Nanobody recognition of an Elizabethkingia GLPGLI family protein

Target, the GLPGLI family protein (possibly one domain of it): MKIIYEMKMGNISENKDTSIYYYDLIFDKNSSIYADSNAKAYYDYIAKERGNYRLLMRSPKGKGSAYKENGKLIVSQPIGRDMYSYDEPALKWVIINEKKKKIGDYDCILAKTSTDTGIIFYAWFTPKIPIPEGPFRFKGLAGVILEVYNEINTIHISAIEIRKSNAGIYPLQYPKVYHVSKKDFLDKRKTFIANPKVEAPLDFIIKETDSGFESKKTVHKSINPNYLLD

Starting nanobody: QVQLQESGGGLVQPGGSLRLSCAASGTIFGFFSMGWYRQAPGKERELVASISGSGYEAYAESVEGRFTISRDNVKNTLYLQMNSLKPEDTAMYYCRDYESDSWGQGTQVTVSS

Co-folded model of the target and the binder:
């Protein structure tokens, strides 16, 4: 089964300064892969070319992924140029019975969780698809999560399409992955955000001038949107 | 089809404990999601606790820390351990199998001094 999620980030209430991302969740009863809608094809292409590729495919907006097999969730996220993976502990959910919602044809139940970093998220899940799946790390309810948002609604993930799929379920084929603890990942990412020039990928801007060409180092300014979901 | 039978309800004093059981029959194995619901007189049926096919548990805020859902996949039995019971927990308790959308007949829990 496949769900396409739309993730909005920023000032969603006023529809200002909003970034939009699209993710595919491909899952069955035992396993899932969650990634940017273009990421699977992109990383399969890179793996096939064995590092001799020219970028004939546009790189995905988000490079991270979440792979689940038999209840074990492994998250992969970039810091600068490097890809890290870690075991993602399960979220603890509290069911909220005071509110009801129907999303498409699905009756949904509200649940609340607090993440490792203390951020409160709300999720609407449907028991009509009784598989404990959802976007990124938001999983483990007795049904599929169709909507997730943080308490202040600056991050909002919505299912926009649900369909049958026979696509393969396997981890994204990153060229190199550093396997670490979640704690070490969060510490390293915190250091990177505080000082991005030390660990950021370096780009070069080549500029024509009256006397020839100049090259200038720049720091790649990118935010992995999934880092805000821990 | 799946058939569900609850047991273990009864009358208990405030602060007491009960353990509910839900025996499942049919072609059910330990990869299905299940839940416990309750319905007090004059109220709608509400989800009390759920367990996913992978074993993840979720609880209503009103029972968090007092109730524990569990499942024995060998016996195909769902349990609800209810501790520190309050008069507000008085209700008919139902188990549900989400895949078959089957309900049990219910077991009455009454918490009264």
């Amino acid at each position: 089964m496949k769900i396409i999620y739309e993730m909005k980030m920023g000032n969603i209430s006023e529809n200002k300064d909003t970034s939009i991302y699209y993710y595919d969740l491909i899952f069955d009863k035992n396993s899932s892969i969650y990634a940017d809608s273009n990421a699977k094809a992109y990383y399969d292409y890179i793996a096939k070319e064995r590092g001799n590729y020219r970028l004939l495919m546009r790189s995905p907006k988000g490079k991270g992924s979440a792979y689940k097999e038999n209840g074990k969730l492994i998250v992969s996220q970039p810091i600068g140029r490097d890809m890290y993976s870690y075991d993602e502990p399960a979220l603890k959910w509290v069911i909220i019975n005071e509110k009801k919602k129907k999303i498409g044809d699905y009756d949904c139940i509200l649940a609340k969780t607090s993440t490792d970093t203390g951020i409160i998220f709300y999720a609407w899940f449907t028991p009509k698809i009784p598989i404990p799946e959802g976007p990124f790390r938001f999983k483990g309810l007795a049904g599929v999560i169709l909507e997730v948002y943080n308490e202040i609604n600056t991050i909002h993930i919505s299912a926009i399409e649900i369909r049958k799929s026979n696509a393969g379920i396997y981890p994204l084929q990153y060229p190199k992955v550093y396997h670490v603890s979640k704690k070490d990942f969060l510490d390293k990412r915190k250091t990177f955000i505080a000082n991005p020039k030390v660990e950021a990928p370096l780009d070069f801007i080549i500029k024509e001038t009256d006397s020839g060409f100049e090259s200038k180092k720049t720091v790649h300014k990118s935010i992995n949107p999934n880092y805000l979901l821990d | 089809q799946v058939q569900l039978q609850e047991s273990g309800g009864g009358l208990v004093q405030p602060g007491g404990s009960l353990r509910l059981s839900c025996a499942a029959s049919g072609t059910i194995f330990g990869f299905f999601s299940m839940g416990w619901y309750r319905q007090a007189p004059g109220k709608e049926r509400e989800l009390v606790a759920s367990i996913s096919g992978s074993g993840y548990e979720a609880y209503a805020e009103s029972v968090e820390g007092r109730f524990t859902i569990s499942r024995d996949n060998v016996k195909n039995t769902l349990y609800l351990q209810m501790n520190s019971l309050k008069p507000e927990d008085t209700a008919m308790y139902y188990c549900r199998d989400y895949e078959s959308d089957s309900w049990g007949q219910g077991t009455q829990v009454t918490v009264s001094s």

The target site combines loop residues, including W93, I95, P127, P130, P132 and A142, with strand residues such as I109. The nanobody meets it through all three CDRs and its framework, making backbone hydrogen bonds to target I95 and salt bridges to target K29, K92 and K100.

All structures and changes in binding described here are computed, not measured. Numbering is sequential along each chain, not by an antibody scheme. Substitutions are always in the nanobody, and each variant is compared with the parent sequence, the best design up to that point.

1. S33V and A58W alter CDR1 and CDR2. S33 hydrogen-bonds to the target's P130 backbone and touches A142, while A58 rests against target W93 and I95. The modelled interaction gets much weaker, with no reliable pose. Valine lacks the hydroxyl and tryptophan may not fit; either could be responsible.

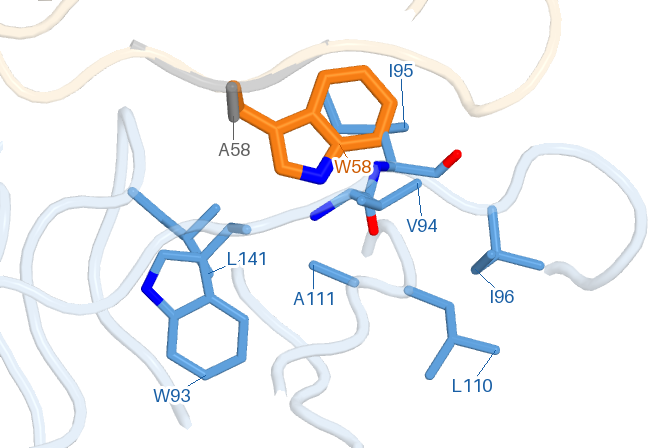
A58W overlaid on the earlier pose near target W93 and I95, with the old side chain gray, the new one orange and target residues blue. Each close-up shows one of several predicted models, with close polar atoms joined by dashes; some don't hold up in repeat predictions, and the text doesn't count them.

2. Y56K and Y98V replace two tyrosines. Y56 hydrogen-bonds to the target's G71 backbone and contacts A90 and G140; Y98, in CDR3, lies against target P127 and A142. The predicted effect is strongly negative, and the binder's placement becomes uncertain. Lost ring packing at 98, or a charge beside nonpolar surface at 56, may explain it.

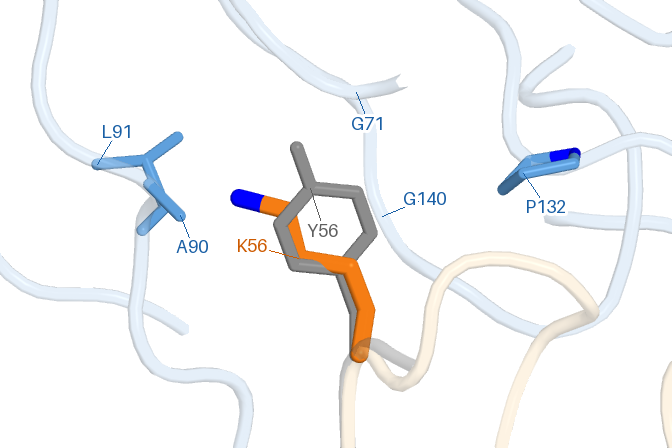
Y56K overlaid on the earlier pose near target G71, A90 and G140.

3. S33N changes the serine bonded to target P130, and E99D shortens the glutamate paired with target K29. The pair is expected to hurt greatly. No dependable complex emerges, perhaps because these polar contacts need the right reach as well as the right chemistry.

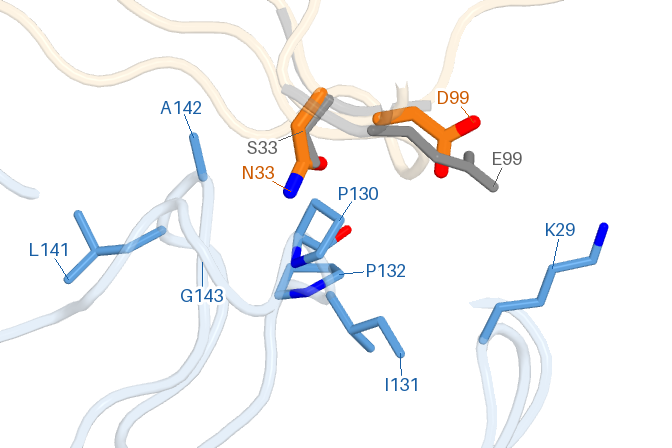
S33N and E99D with target K29, P130 and A142.

4. I28D and F32S replace two hydrophobic CDR1 residues, neither in steady contact with the target. The modelled interaction gets stronger, and both enter the parent sequence. The new residues also lack steady contacts, so any explanation is indirect, possibly a change in loop conformation.

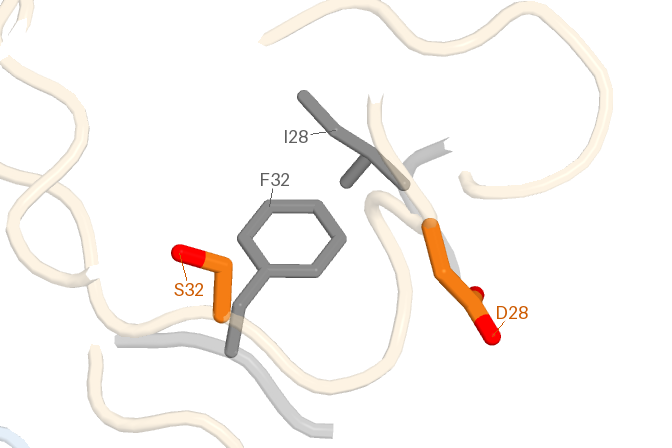
I28D and F32S, with no target residue close enough to be drawn.

5. S54I and Y56F make CDR2 more hydrophobic. S54 grazes target P132, and Y56 lies against target A90 and G140. The predicted effect is strongly negative. Yet I54 now packs against P132 and F56 keeps the tyrosine's packing, so the contacts do not explain the loss.

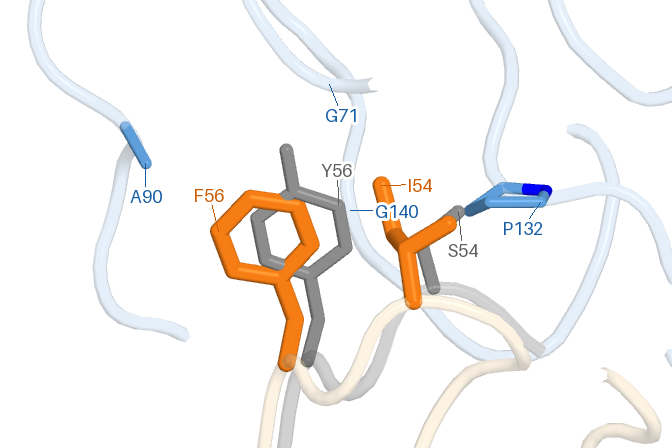
S54I and Y56F with target G71, A90, P132 and G140.

6. S54E puts a charge where serine skims target P132, and Y98F removes the hydroxyl from the ring contacting target P127, P130 and A142. The modelled interaction gets much stronger, and both are carried forward. E54 lies against target K68, G71 and P132 and forms a salt bridge with K68, despite the like charge of target E133 nearby. F98 keeps the ring's contacts. The salt bridge is a plausible cause, although neither substitution is tested alone.

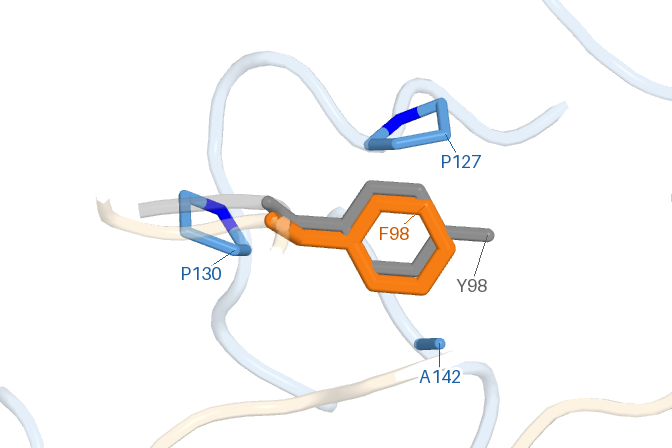
Y98F with target P127, P130 and A142.

7. E54W replaces the partner of target K68, and A58L enlarges the alanine against target W93 and I95. Together they are expected to hurt badly. The model finds no convincing pose. Tryptophan cannot form the salt bridge, and leucine may crowd a close approach.

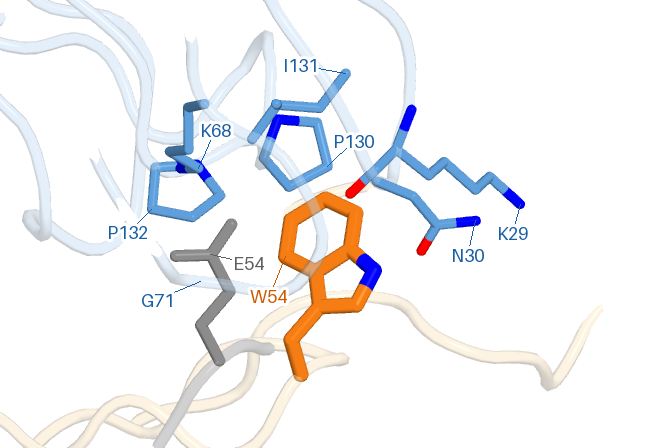
E54W with target K68, G71 and P132.

8. S52L and Y59D alter a serine touching target P132 and a tyrosine whose backbone bonds to target I95. The modelled interaction gets far weaker, leaving the pose unresolved. Leucine may be too large beside the proline, though the new charge at 59 could also contribute.

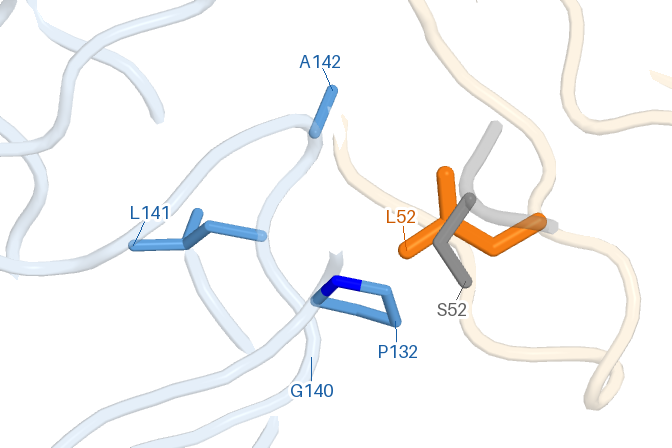
S52L with target P132, G140, L141 and A142.

9. S50R replaces a serine lightly touching target I95 and A142, while E54Y replaces the glutamate paired with target K68. The predicted effect is severely negative, with no trustworthy placement. Arginine probably suits this nonpolar spot poorly, and tyrosine gives up the charge pair.

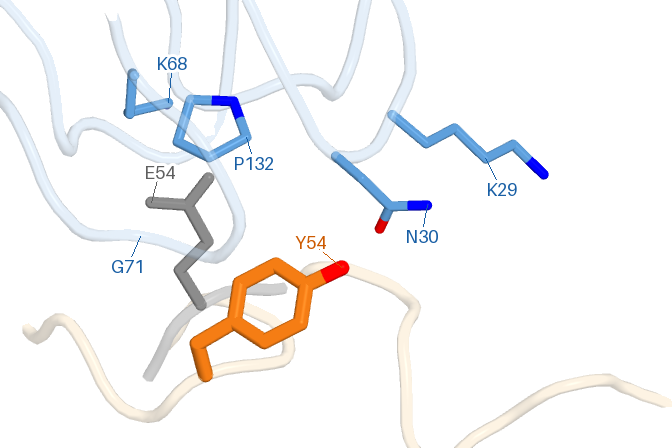
E54Y overlaid on the earlier pose near target K68, G71 and P132.

10. A58M and Y59V change neighbours that contact target W93 and I95, the second through its backbone. A much weaker interaction is predicted. M58 additionally reaches target L141 and V59 keeps the backbone bond, but binder E64 loses its salt bridge with target K92. This is another unfavourable pair with a larger residue at 58, suggesting limited room.

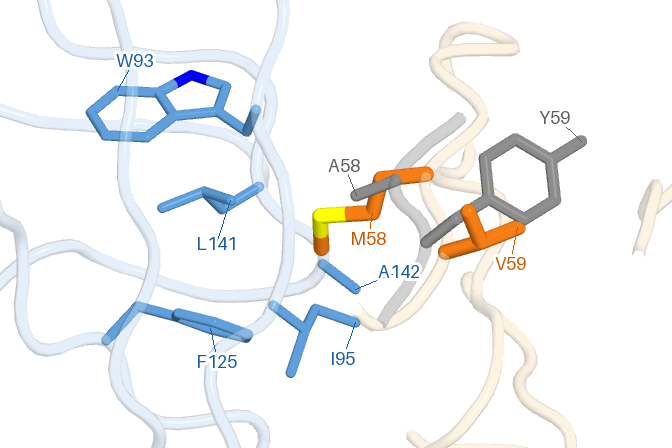
A58M and Y59V with target W93, I95 and L141.

11. G53S adds a side chain at a position without steady contact. Y56G removes the ring that touches target A90 and G140 and hydrogen-bonds to G71. The pair is expected to help and joins the parent sequence. S53 only brushes target P132, and G56 only brushes G140. Binder E54 no longer sits near target E133, while the bridge from binder E64 to target K92 disappears. Reduced repulsion or a resettled loop may account for the gain; the tyrosine appears dispensable here.

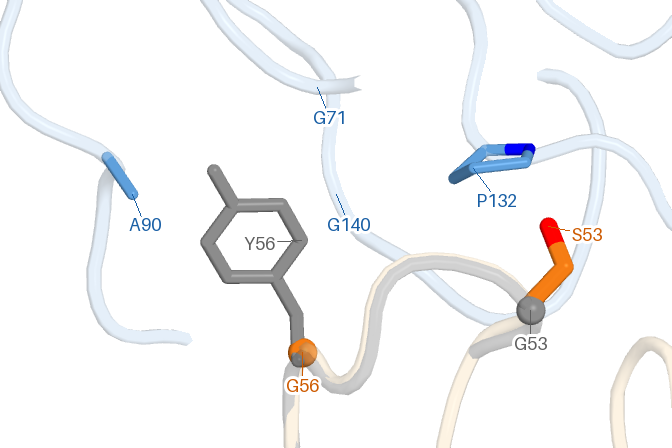
G53S and Y56G with target G71, A90, P132 and G140.

12. A58P changes the alanine against target W93 and I95, and F98A removes the ring against target P127, P130 and A142. The modelled interaction weakens sharply. P58 adds contact with target L141, but A98 retains only faint contact with the two prolines. Lost packing is a likely factor, and proline may also strain the binder's backbone.

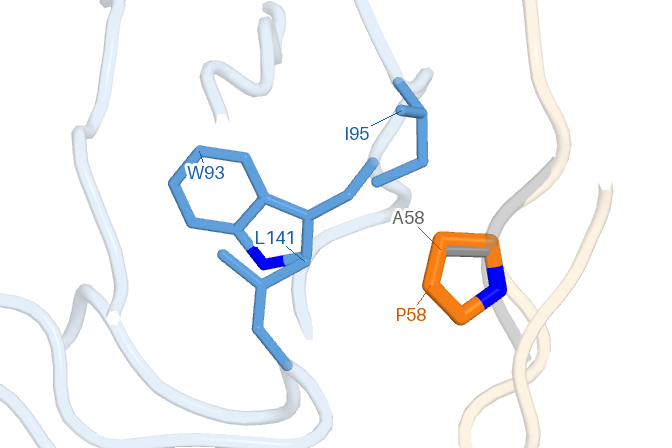
A58P with target W93, I95 and L141.

13. S52F enlarges the serine at target P132, and Y59M replaces the tyrosine whose backbone bonds to target I95. The predicted effect is strongly negative. F52 also reaches target G140 and L141, and the pose shifts. Binder M59 and E57 gain backbone bonds to target W93, but binder S33 loses its contacts and L47 leaves target I109. Bulk at 52 may push the binder out of position.

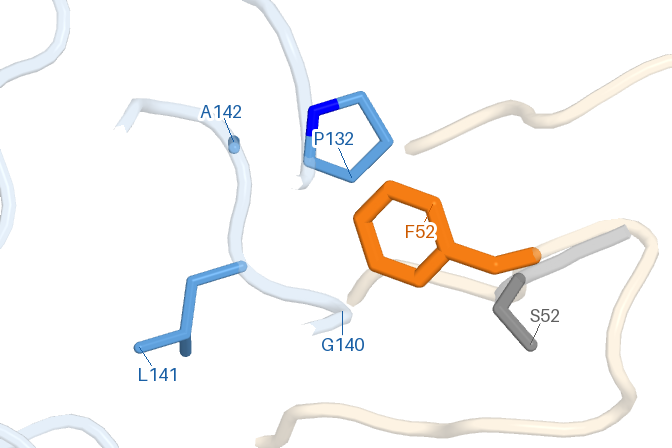
S52F with target P132, G140 and L141, the old binder overlaid on the new pose.

14. G56L adds bulk where glycine grazes target G140, and Y59A trims the residue bonded to target I95. The modelled interaction is essentially unchanged, so the parent sequence stays. L56 contacts target A90 and G140, and A59 keeps the backbone bond, which needs no aromatic ring.

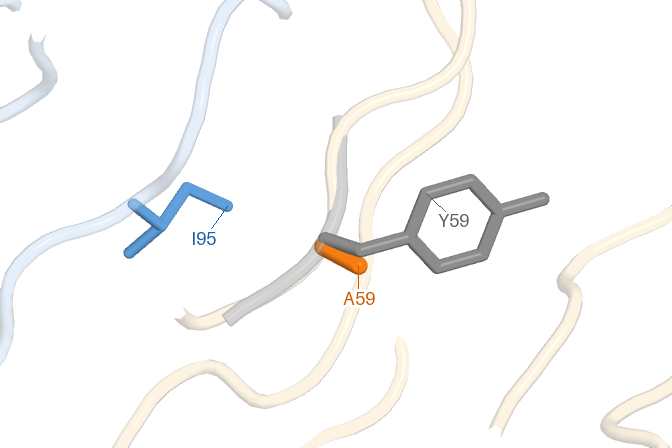
Y59A with target I95.

15. G56A adds a methyl group near target G140, and Y59F removes a hydroxyl from the backbone partner of target I95. The predicted effect is about neutral, and neither is kept. A56 packs against G140 and F59 preserves the bond, while binder E54 loses packing with target K68 and G71. These small changes may offset one another.

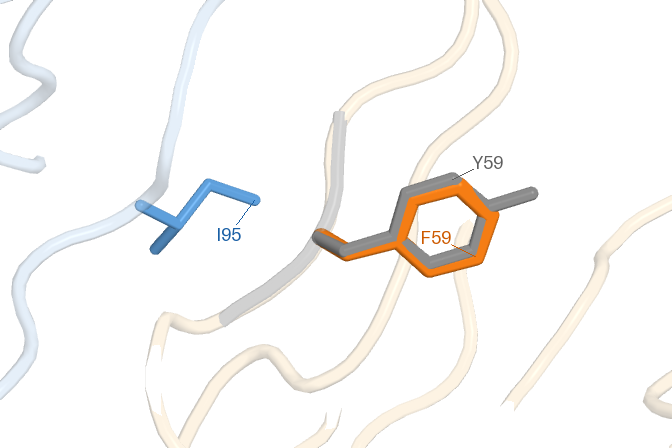
Y59F with target I95.

16. I51T alters a residue in marginal contact with target A142, and Y59L again varies the partner of target I95. The pair is expected neither to help nor to hurt appreciably, and is not retained. T51 remains marginal and L59 keeps the backbone bond, consistent with both side chains contributing little.

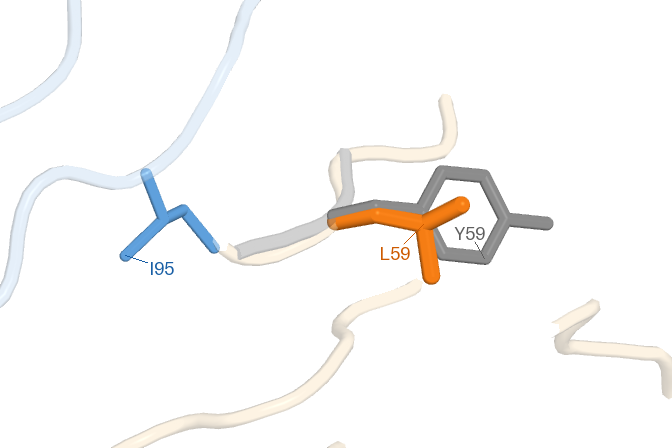
Y59L with target I95.

17. S33I replaces the serine bonded to target P130, and F98L replaces the ring against target P127, P130 and A142. The modelled interaction gets weaker. I33 touches target P130, I131, P132 and A142 but loses the hydrogen bond, while L98 loses P130. Binder E54 and A58 also lose contact with target P132 and W93, respectively. Added nonpolar contact apparently cannot compensate.

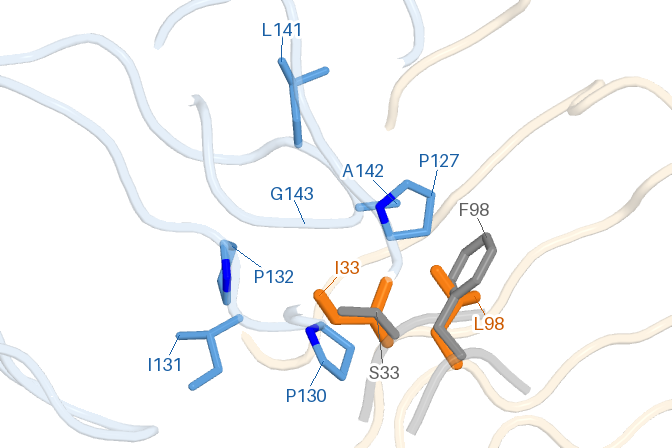
S33I and F98L with target P127, P130, P132 and A142.

The best design is variant 11, carrying I28D, F32S, G53S, S54E, Y56G and Y98F. Its complex is confidently modelled, with a predicted interaction much stronger than at the start.

Final nanobody: QVQLQESGGGLVQPGGSLRLSCAASGTDFGFSSMGWYRQAPGKERELVASISSEGGEAYAESVEGRFTISRDNVKNTLYLQMNSLKPEDTAMYYCRDFESDSWGQGTQVTVSS

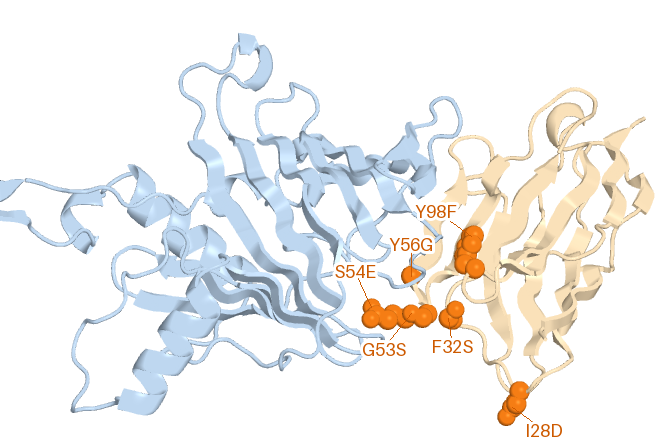
The whole final complex, with the target pale blue, the binder pale orange and side chains that differ from the start as orange spheres.

Because every substitution comes in a pair, preferences at single positions remain inferences. The predictions favor a small hydrogen-bonding residue at binder position 33 and an aromatic ring at 98, both facing target P130 and A142. They favor small residues at 52, against target P132, and at 58, against target W93 and I95. In the best model, binder E44, E54, E61 and E99 pair with target K100, K68, K112 and K29, respectively. Binder L47 supplies hydrophobic packing against target I95 and I109, and the backbones of 59 and 61 bond to I95.

Polar residues at 28 and 32 are favored together, and positions 56 and 59 accept several uncharged side chains. The predictions argue against enlarging 33, 50, 52 or 58, putting a hydrophobic residue at 54, or removing the ring at 98, even when the variant makes new contacts.